# Redesigning a minibinder against a MerR family regulator

The target is a MerR family transcriptional regulator from Actinomycetes, possibly only one domain of it. Proteins of this family typically bind DNA and switch genes in response to a signal.

Target sequence: MAVASELTGVNPPMLRAYEAKGLITPHRTAGGTRRYSADDIADVNRISDLLDEGLNLAGVEAVLDLEEQNRALRAENDRLRKGPQTRDQDGDSDGDSDGD

Starting minibinder, 87 residues: SREEDVEALEDILASLAYYIPVSDPYFQEALKASEEAYYDPEALREALRALRKLLKKDGYFKEIAKKDPEARRAKRAFKRLYKKVVQ

Predicted starting complex, target first:
């Protein structure tokens, strides 16, 4: 599990910074050792890419937060556009379509 | 102990990453030296000297530390460690 530094090329202090700010949340074993999933490794790599663009971690945090908010809003929009399905067995034409 | 000092260095680096672009050459220099600091006391000193240059650059971090308690704590921890290890 010390392997995350080797797999990502990220220094241990930086991995600690990511965890401290909640940007990654690796699983802990009963002994307290961190275990990094494949998703955690992908998240570390995403964070590193943003840092390479010149952001600090505050900026990375903001970008990731906005991306998550965007995904949630898109999902809610999708649900609302499709939400009448169970209630509206004929409906159809109630205008969830329109591409104007 | 040396191990405690390197752990303090790593905590300082982690805190500073929130405020300072990690791509900064002095930040990178400090990170690189810190990899050897457990094995080489001169590497620990080199990392702290690089951090000193980073923190004095442009006055940027000084202004952040005036407003942000976490940044201020990191600055104080750095000053204490620098005095202990380099001076």
């Amino acid at each position: 599990m010390a392997v995350a530094s080797e797999l990502t090329g990220v220094n241990p202090p930086m991995l600690r910074a990511y965890e401290a700010k909640g940007l990654i949340t690796p699983h802990r074993t009963a002994g307290g050792t961190r275990r990094y999933s494949a998703d955690d490794i992908a998240d570390v790599n995403r964070i590193s890419d943003l840092l390479d663009e010149g952001l600090n971690l505050a900026g990375v945090e903001a970008v990731l937060d906005l991306e998550e908010q965007n995904r949630a809003l898109r999902a809610e929009n999708d649900r609302l556009r499709k939400g009448p399905q169970t209630r509206d067995q004929d409906g159809d034409s109630d205008g969830d379509s329109d591409g104007d | 102990s040396r191990e405690e000092d390197v752990e303090a260095l790593e905590d300082i680096l982690a805190s500073l990453a929130y405020y300072i672009p990690v791509s900064d050459p002095y930040f990178q220099e400090a990170l690189k030296a810190s990899e050897e600091a457990y094995y080489d006391p001169e590497a620990l000193r080199e990392a702290l000297r690089a951090l000193r240059k980073l923190l004095k650059k442009d006055g940027y971090f000084k202004e952040i530390a005036k407003k942000d308690p976490e940044a201020r704590r990191a600055k104080r921890a750095f000053k204490r460690l620098y005095k202990k290890v380099v001076q």

Every structure and every ranking below is computed; none of it is measured.

The starting design lays its helix 1 across two parts of the target: the stretch from N11 to K21, and the stretch from L51 to E61. At one end of that helix, binder E10 and D11 form salt bridges with target R16, while E10 and L13 rest on P13. Further along, A14 touches A17, A17 meets M14 and L57, and Y18 covers K21, L57, A58 and E61. Binder helix 2 adds L31 and E35 near N11, and E70 on helix 5 pairs with K21. This design is the first incumbent, and each trial is compared with the incumbent of the moment.

## Trial 1: E10P and Y18L

The double mutation E10P, Y18L ranks far worse than the incumbent, which stays. E10 gives up a salt bridge to target R16, and Y18 gives up a broad aromatic contact with K21, L57, A58 and E61 plus a hydrogen bond to E61. The model places neither new residue with confidence. Proline carries no charge and tends to disrupt helices, a likely part of the problem, but the two changes cannot be separated.

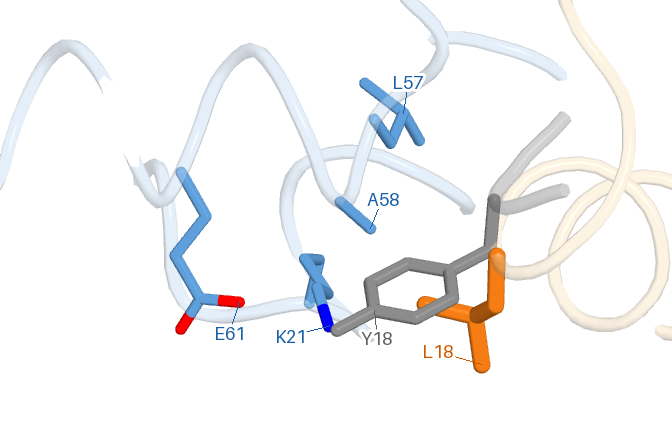
Y18L on binder helix 1, with the old side chain in gray, the new one in orange and target residues K21, L57, A58 and E61 in blue. Here and below, any dashes link polar atoms that lie close in one sampled model; the discussion ignores those that don't recur across predictions.

## Trial 2: A14Q

A14Q, in the middle of helix 1, ranks about level with the incumbent, so the design is unchanged. Alanine touches target A17, and glutamine does too. The longer polar side chain gains no predicted hydrogen bond, and Y18 loses its packing against E61. With so little gained, a flat result seems reasonable.

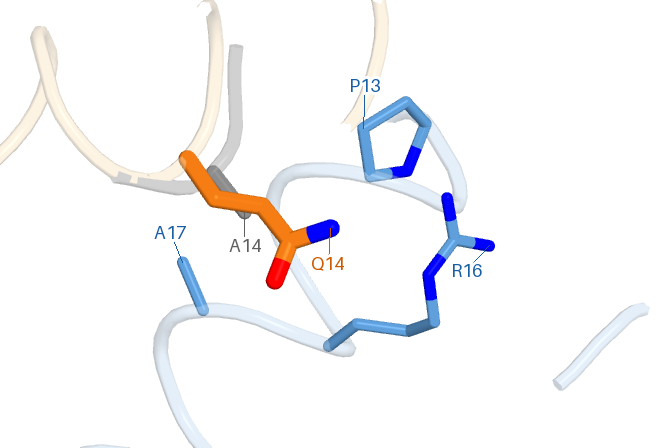
A14Q on binder helix 1, beside target residues P13, R16 and A17.

## Trial 3: P21W

P21W comes out behind in the prediction, and the incumbent is kept. P21 sits in the loop after helix 1, only grazing the target loop at G54, L55 and N56. The model finds no dependable position for the tryptophan. Its bulk is probably hard to fit where a compact proline sat.

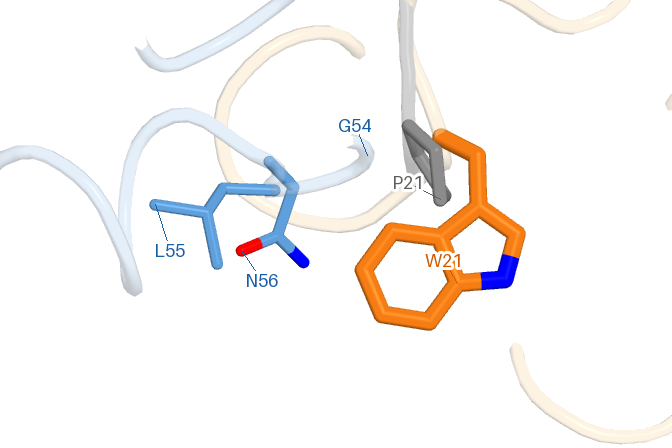
P21W in the binder loop, beside target residues G54, L55 and N56.

## Trial 4: V22M

V22M, one position further along the loop, is predicted to perform about the same, and the incumbent stands. Valine rests on target M14; the longer methionine keeps that contact and reaches L51 as well. Against this, Y18 loses its packing on E61. The gain and the loss may roughly cancel.

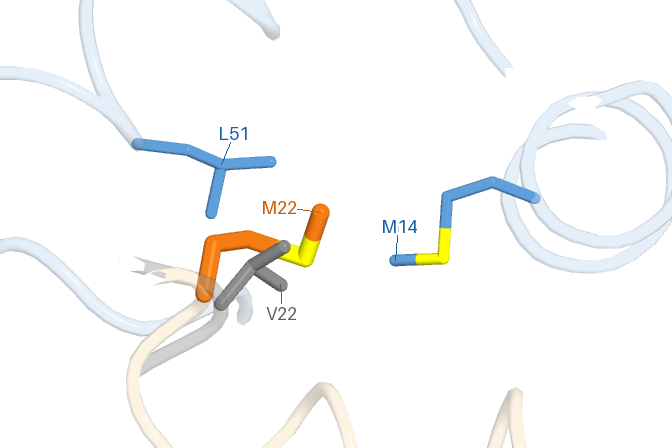
V22M in the binder loop, beside target residues M14 and L51.

## Trial 5: E7D and E10R

Together, E7D and E10R rank far worse, and nothing is carried forward. E7 lies near target R16 with only slight contact, whereas E10 forms a salt bridge with R16 and rests on P13. Neither replacement settles into a confident position. E10R puts a positive charge where the target is already positive, so repulsion is a plausible cause, though E7D may contribute.

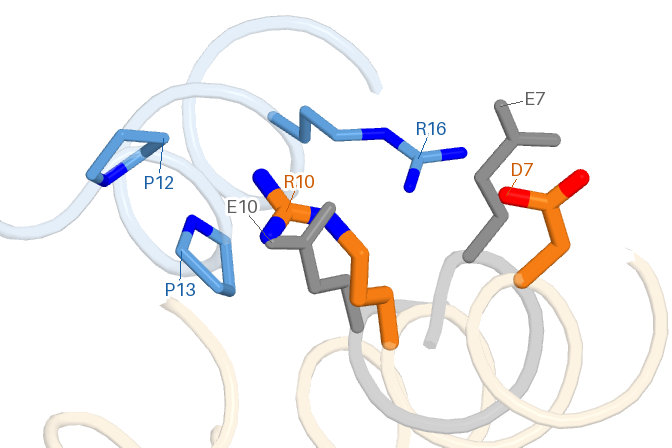
E7D and E10R on binder helix 1, beside target residues P12, P13 and R16.

## Trial 6: A14S

A14S ranks better than the incumbent and replaces it. Serine keeps alanine's contact with target A17, and its side chain adds a hydrogen bond to the A17 backbone. It is barely larger than alanine, so it probably gains this polar contact without crowding the helix.

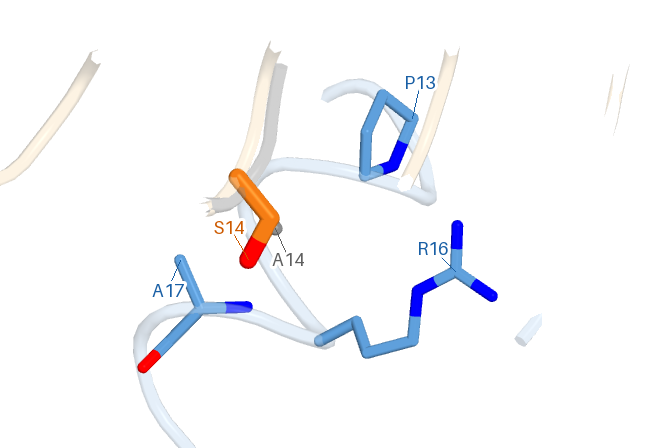
A14S on binder helix 1, beside target residues P13, R16 and A17.

## Trial 7: A17V and Y19F

The pair A17V, Y19F falls far behind in the prediction, leaving the A14S design as the incumbent. Binder A17 sits against target M14 and L57, with a backbone-to-backbone hydrogen bond to L57; Y19 reaches N56 through its own backbone. Both contacts are lost from the confident model. Valine's extra bulk at a close helix contact may be to blame, but Y19F changes at the same time.

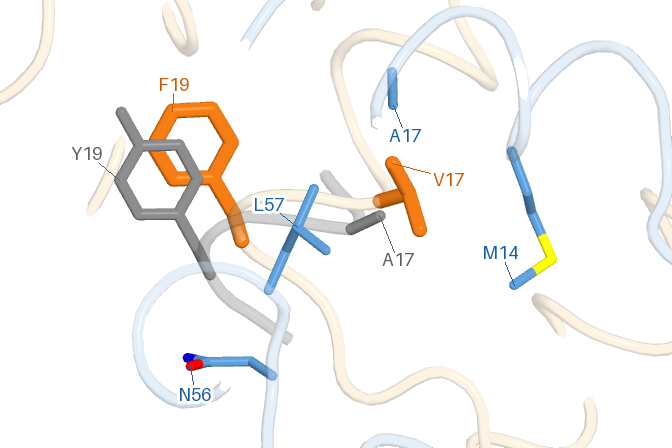
A17V and Y19F on binder helix 1, beside target residues M14, A17, N56 and L57.

## Trial 8: S14Y and E70Y

S14Y with E70Y ranks far worse, and the incumbent remains. S14 holds the hydrogen bond to the backbone of target A17, and E70, on helix 5, forms a salt bridge with K21. Neither tyrosine is placed confidently. One change brings a large ring to a tight spot and the other removes a negative charge facing a lysine; either could do the damage.

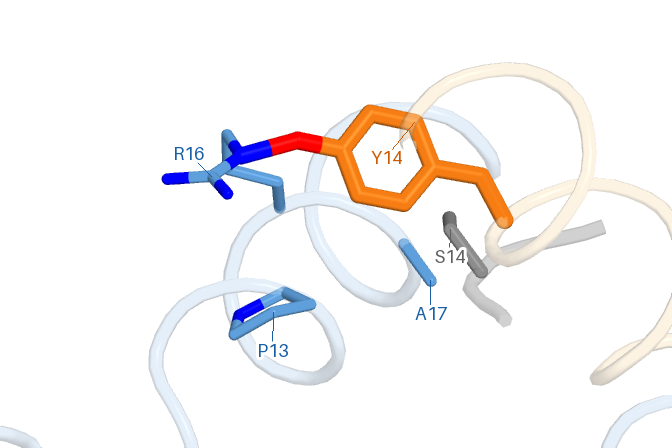
S14Y on binder helix 1, beside target residues P13, R16 and A17.

## Trial 9: Y18W

Y18W comes out ahead in the prediction and becomes the new incumbent, joining A14S. Tyrosine covers K21, L57, A58 and E61 and hydrogen-bonds to E61. Tryptophan covers the same four residues and loses that hydrogen bond, while the backbone at position 18 gains one to N56. The larger aromatic surface probably suits this mostly greasy patch.

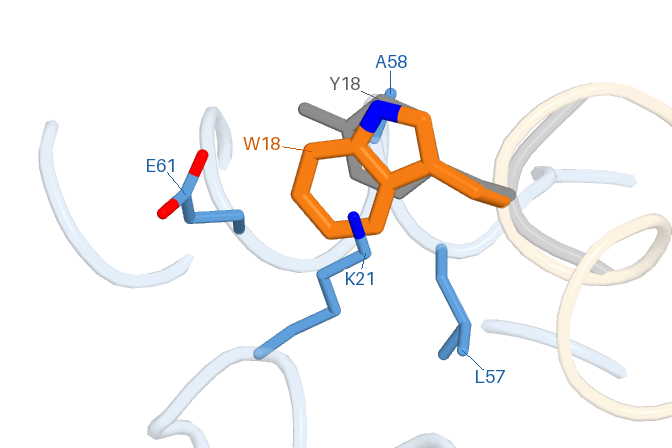
Y18W on binder helix 1, beside target residues K21, L57, A58 and E61.

## Trial 10: A17L and E35M

A17L plus E35M ranks far worse, so the incumbent holds. L17 keeps alanine's modelled contacts with M14 and L57, including the backbone hydrogen bond. On helix 2, E35 hydrogen-bonds to target N11, while M35 only rests against it. Losing a polar partner for N11 may matter, but the contacts do not account for so large a drop.

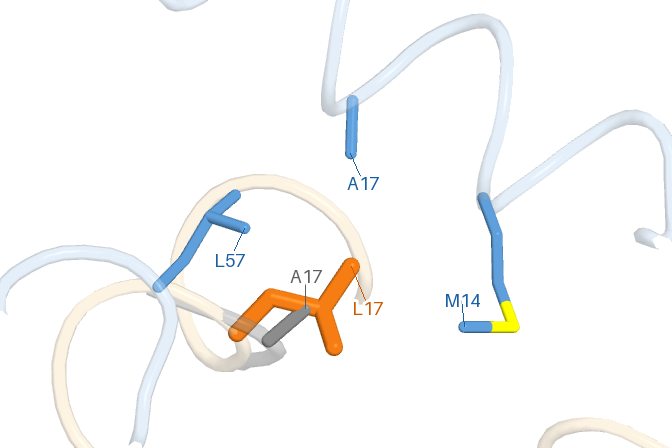
A17L on binder helix 1, beside target residues M14, A17 and L57.

## Trial 11: L31V

The single mutation L31V also ranks far worse, and the incumbent is unchanged. L31, on helix 2, fills space against target N11 and M14. Valine has no confident position there. Being shorter, it probably cannot fill the same space against M14.

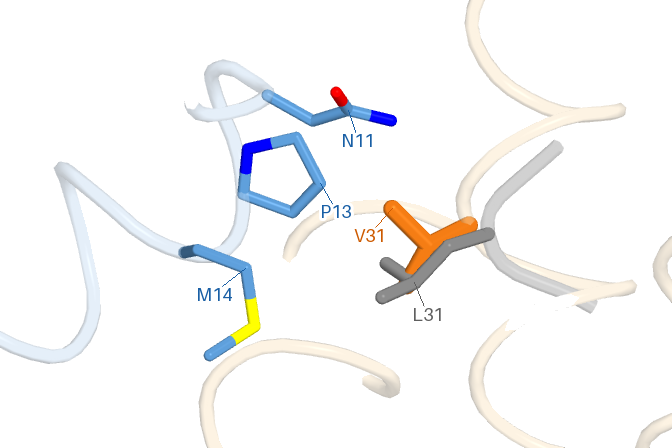
L31V on binder helix 2, beside target residues N11, P13 and M14.

## Trial 12: E35L and E70D

E35L with E70D is predicted to be worse, and the incumbent is retained. L35 swaps the hydrogen bond to target N11 for a greasy contact. E70, which in this incumbent only grazes K21, becomes an aspartate with no lasting contact. The lost polar match at N11 is a likely factor, though the shorter acid at position 70 may share the blame.

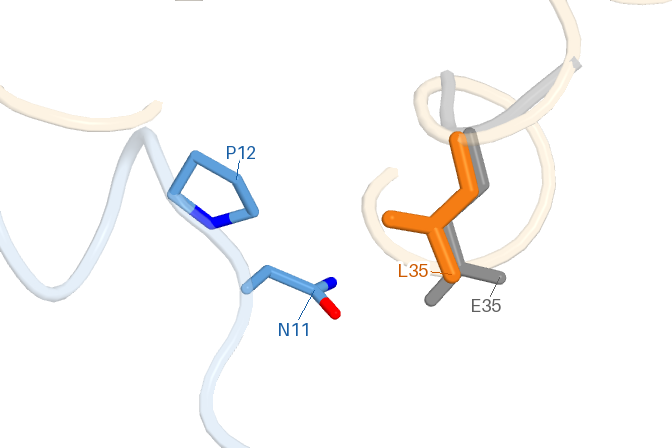
E35L on binder helix 2, beside target residues N11 and P12.

## Trial 13: Y19H

Y19H ranks worse, and the incumbent stays. Position 19 touches N56 through its backbone, and histidine preserves that hydrogen bond. Around it, S14 gains a hydrogen bond to the P13 backbone, W18 touches L23 and V22 gains a backbone bond to L55, but W18 loses its backbone bond to A58. These mixed shifts do not clearly explain the result.

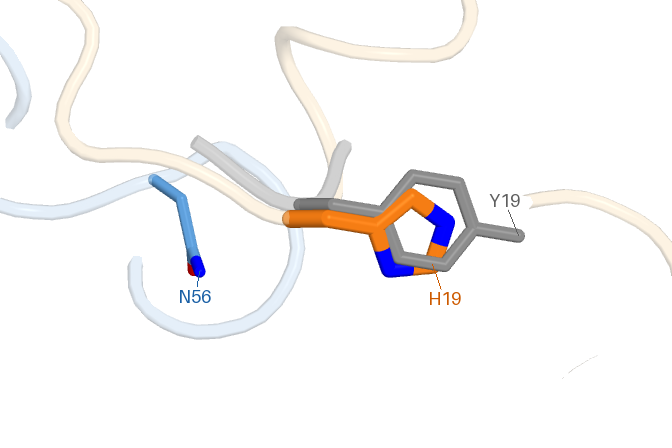
Y19H on binder helix 1, beside target residue N56.

## Trial 14: F27Y

F27Y lands far behind the incumbent, which is kept. F27, on helix 2, has no lasting target contact, while Y27 touches M14 and E35 gains packing on N11. The contacts therefore point the wrong way for this outcome. The added hydroxyl may disturb the binder's own packing, but nothing here shows that.

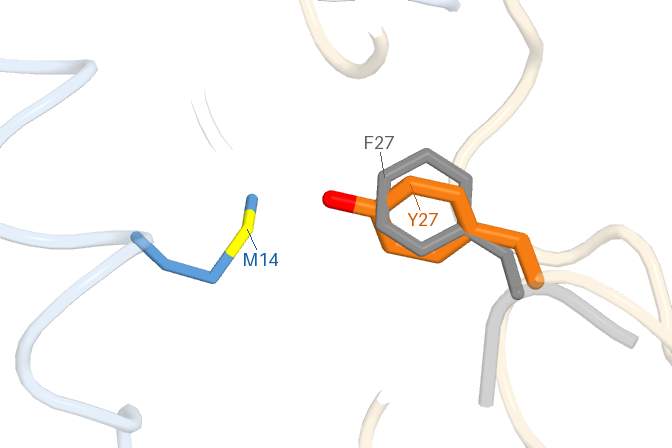
F27Y on binder helix 2, beside target residue M14.

## Trial 15: W18Q

W18Q ranks far worse, leaving the incumbent in place. The tryptophan covers K21, L57, A58 and E61, and its backbone bonds to N56 and A58. Glutamine finds no confident position. It has no aromatic surface to offer L57 and A58, the likeliest reason for the fall.

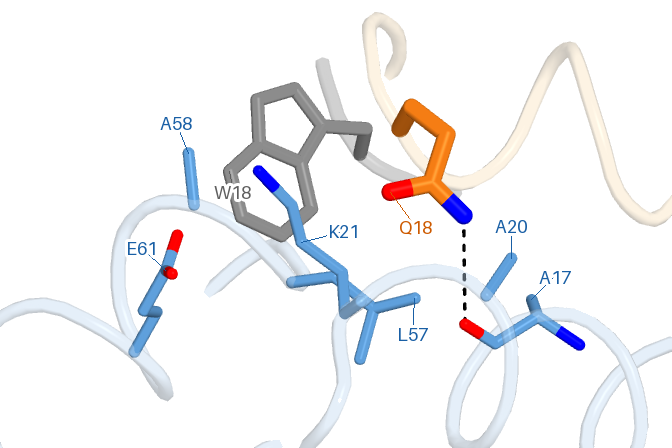
W18Q on binder helix 1, beside target residues A17, A20, K21, L57, A58 and E61.

## Trial 16: V22Y and K75R

V22Y and K75R together rank better, and the pair is carried forward as the new incumbent. V22 rests on target M14 and L51; Y22 keeps both and adds a backbone-to-backbone hydrogen bond to L55. S14 also gains a bond to the P13 backbone, and F27 now touches M14. K75, on helix 5, makes no lasting target contact before or after, so the larger aromatic at 22 looks the likelier source, though it is not isolated.

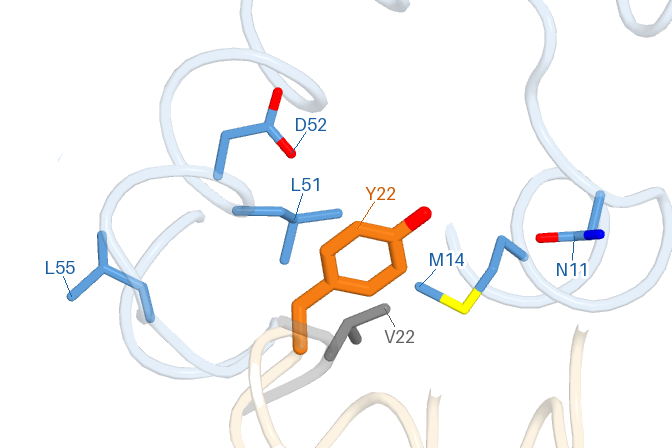
V22Y in the binder loop, beside target residues N11, M14, L51, D52 and L55.

## The final design

The best design combines A14S, Y18W, V22Y and K75R. It ranks far better than the starting design, and its interface is modelled with confidence.

Final sequence: SREEDVEALEDILSSLAWYIPYSDPYFQEALKASEEAYYDPEALREALRALRKLLKKDGYFKEIAKKDPEARRARRAFKRLYKKVVQ

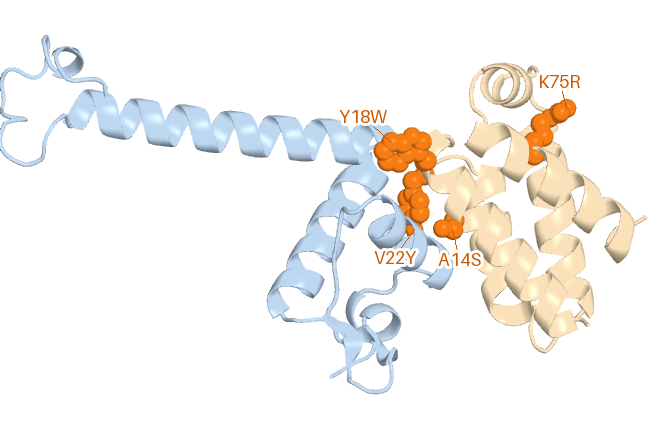
The whole final complex, with the target in pale blue, the binder in pale orange and the changed side chains as orange spheres.

## What this target wants from a binder

The predictions favor a helix 1 that stays slim where it lies close and broad where the surface opens. Position 14 favors a small side chain that can hydrogen-bond to the target backbone: serine beats alanine, glutamine adds nothing, and tyrosine fails alongside E70Y. Position 17 is best left as alanine, though valine and leucine were each tried only with a partner. Position 18 wants a large aromatic over K21, L57, A58 and E61; tryptophan beats tyrosine, and glutamine alone is far worse.

Around M14, leucine at 31 is favored over valine, and tyrosine at 22 looks useful, with K75R as a caveat. Acids seem to suit E10 opposite R16, E35 beside N11 and E70 near K21, but every change at these three came in a pair. Tryptophan at 21, histidine at 19 and tyrosine at 27 are best avoided, the last two for reasons the contacts leave open.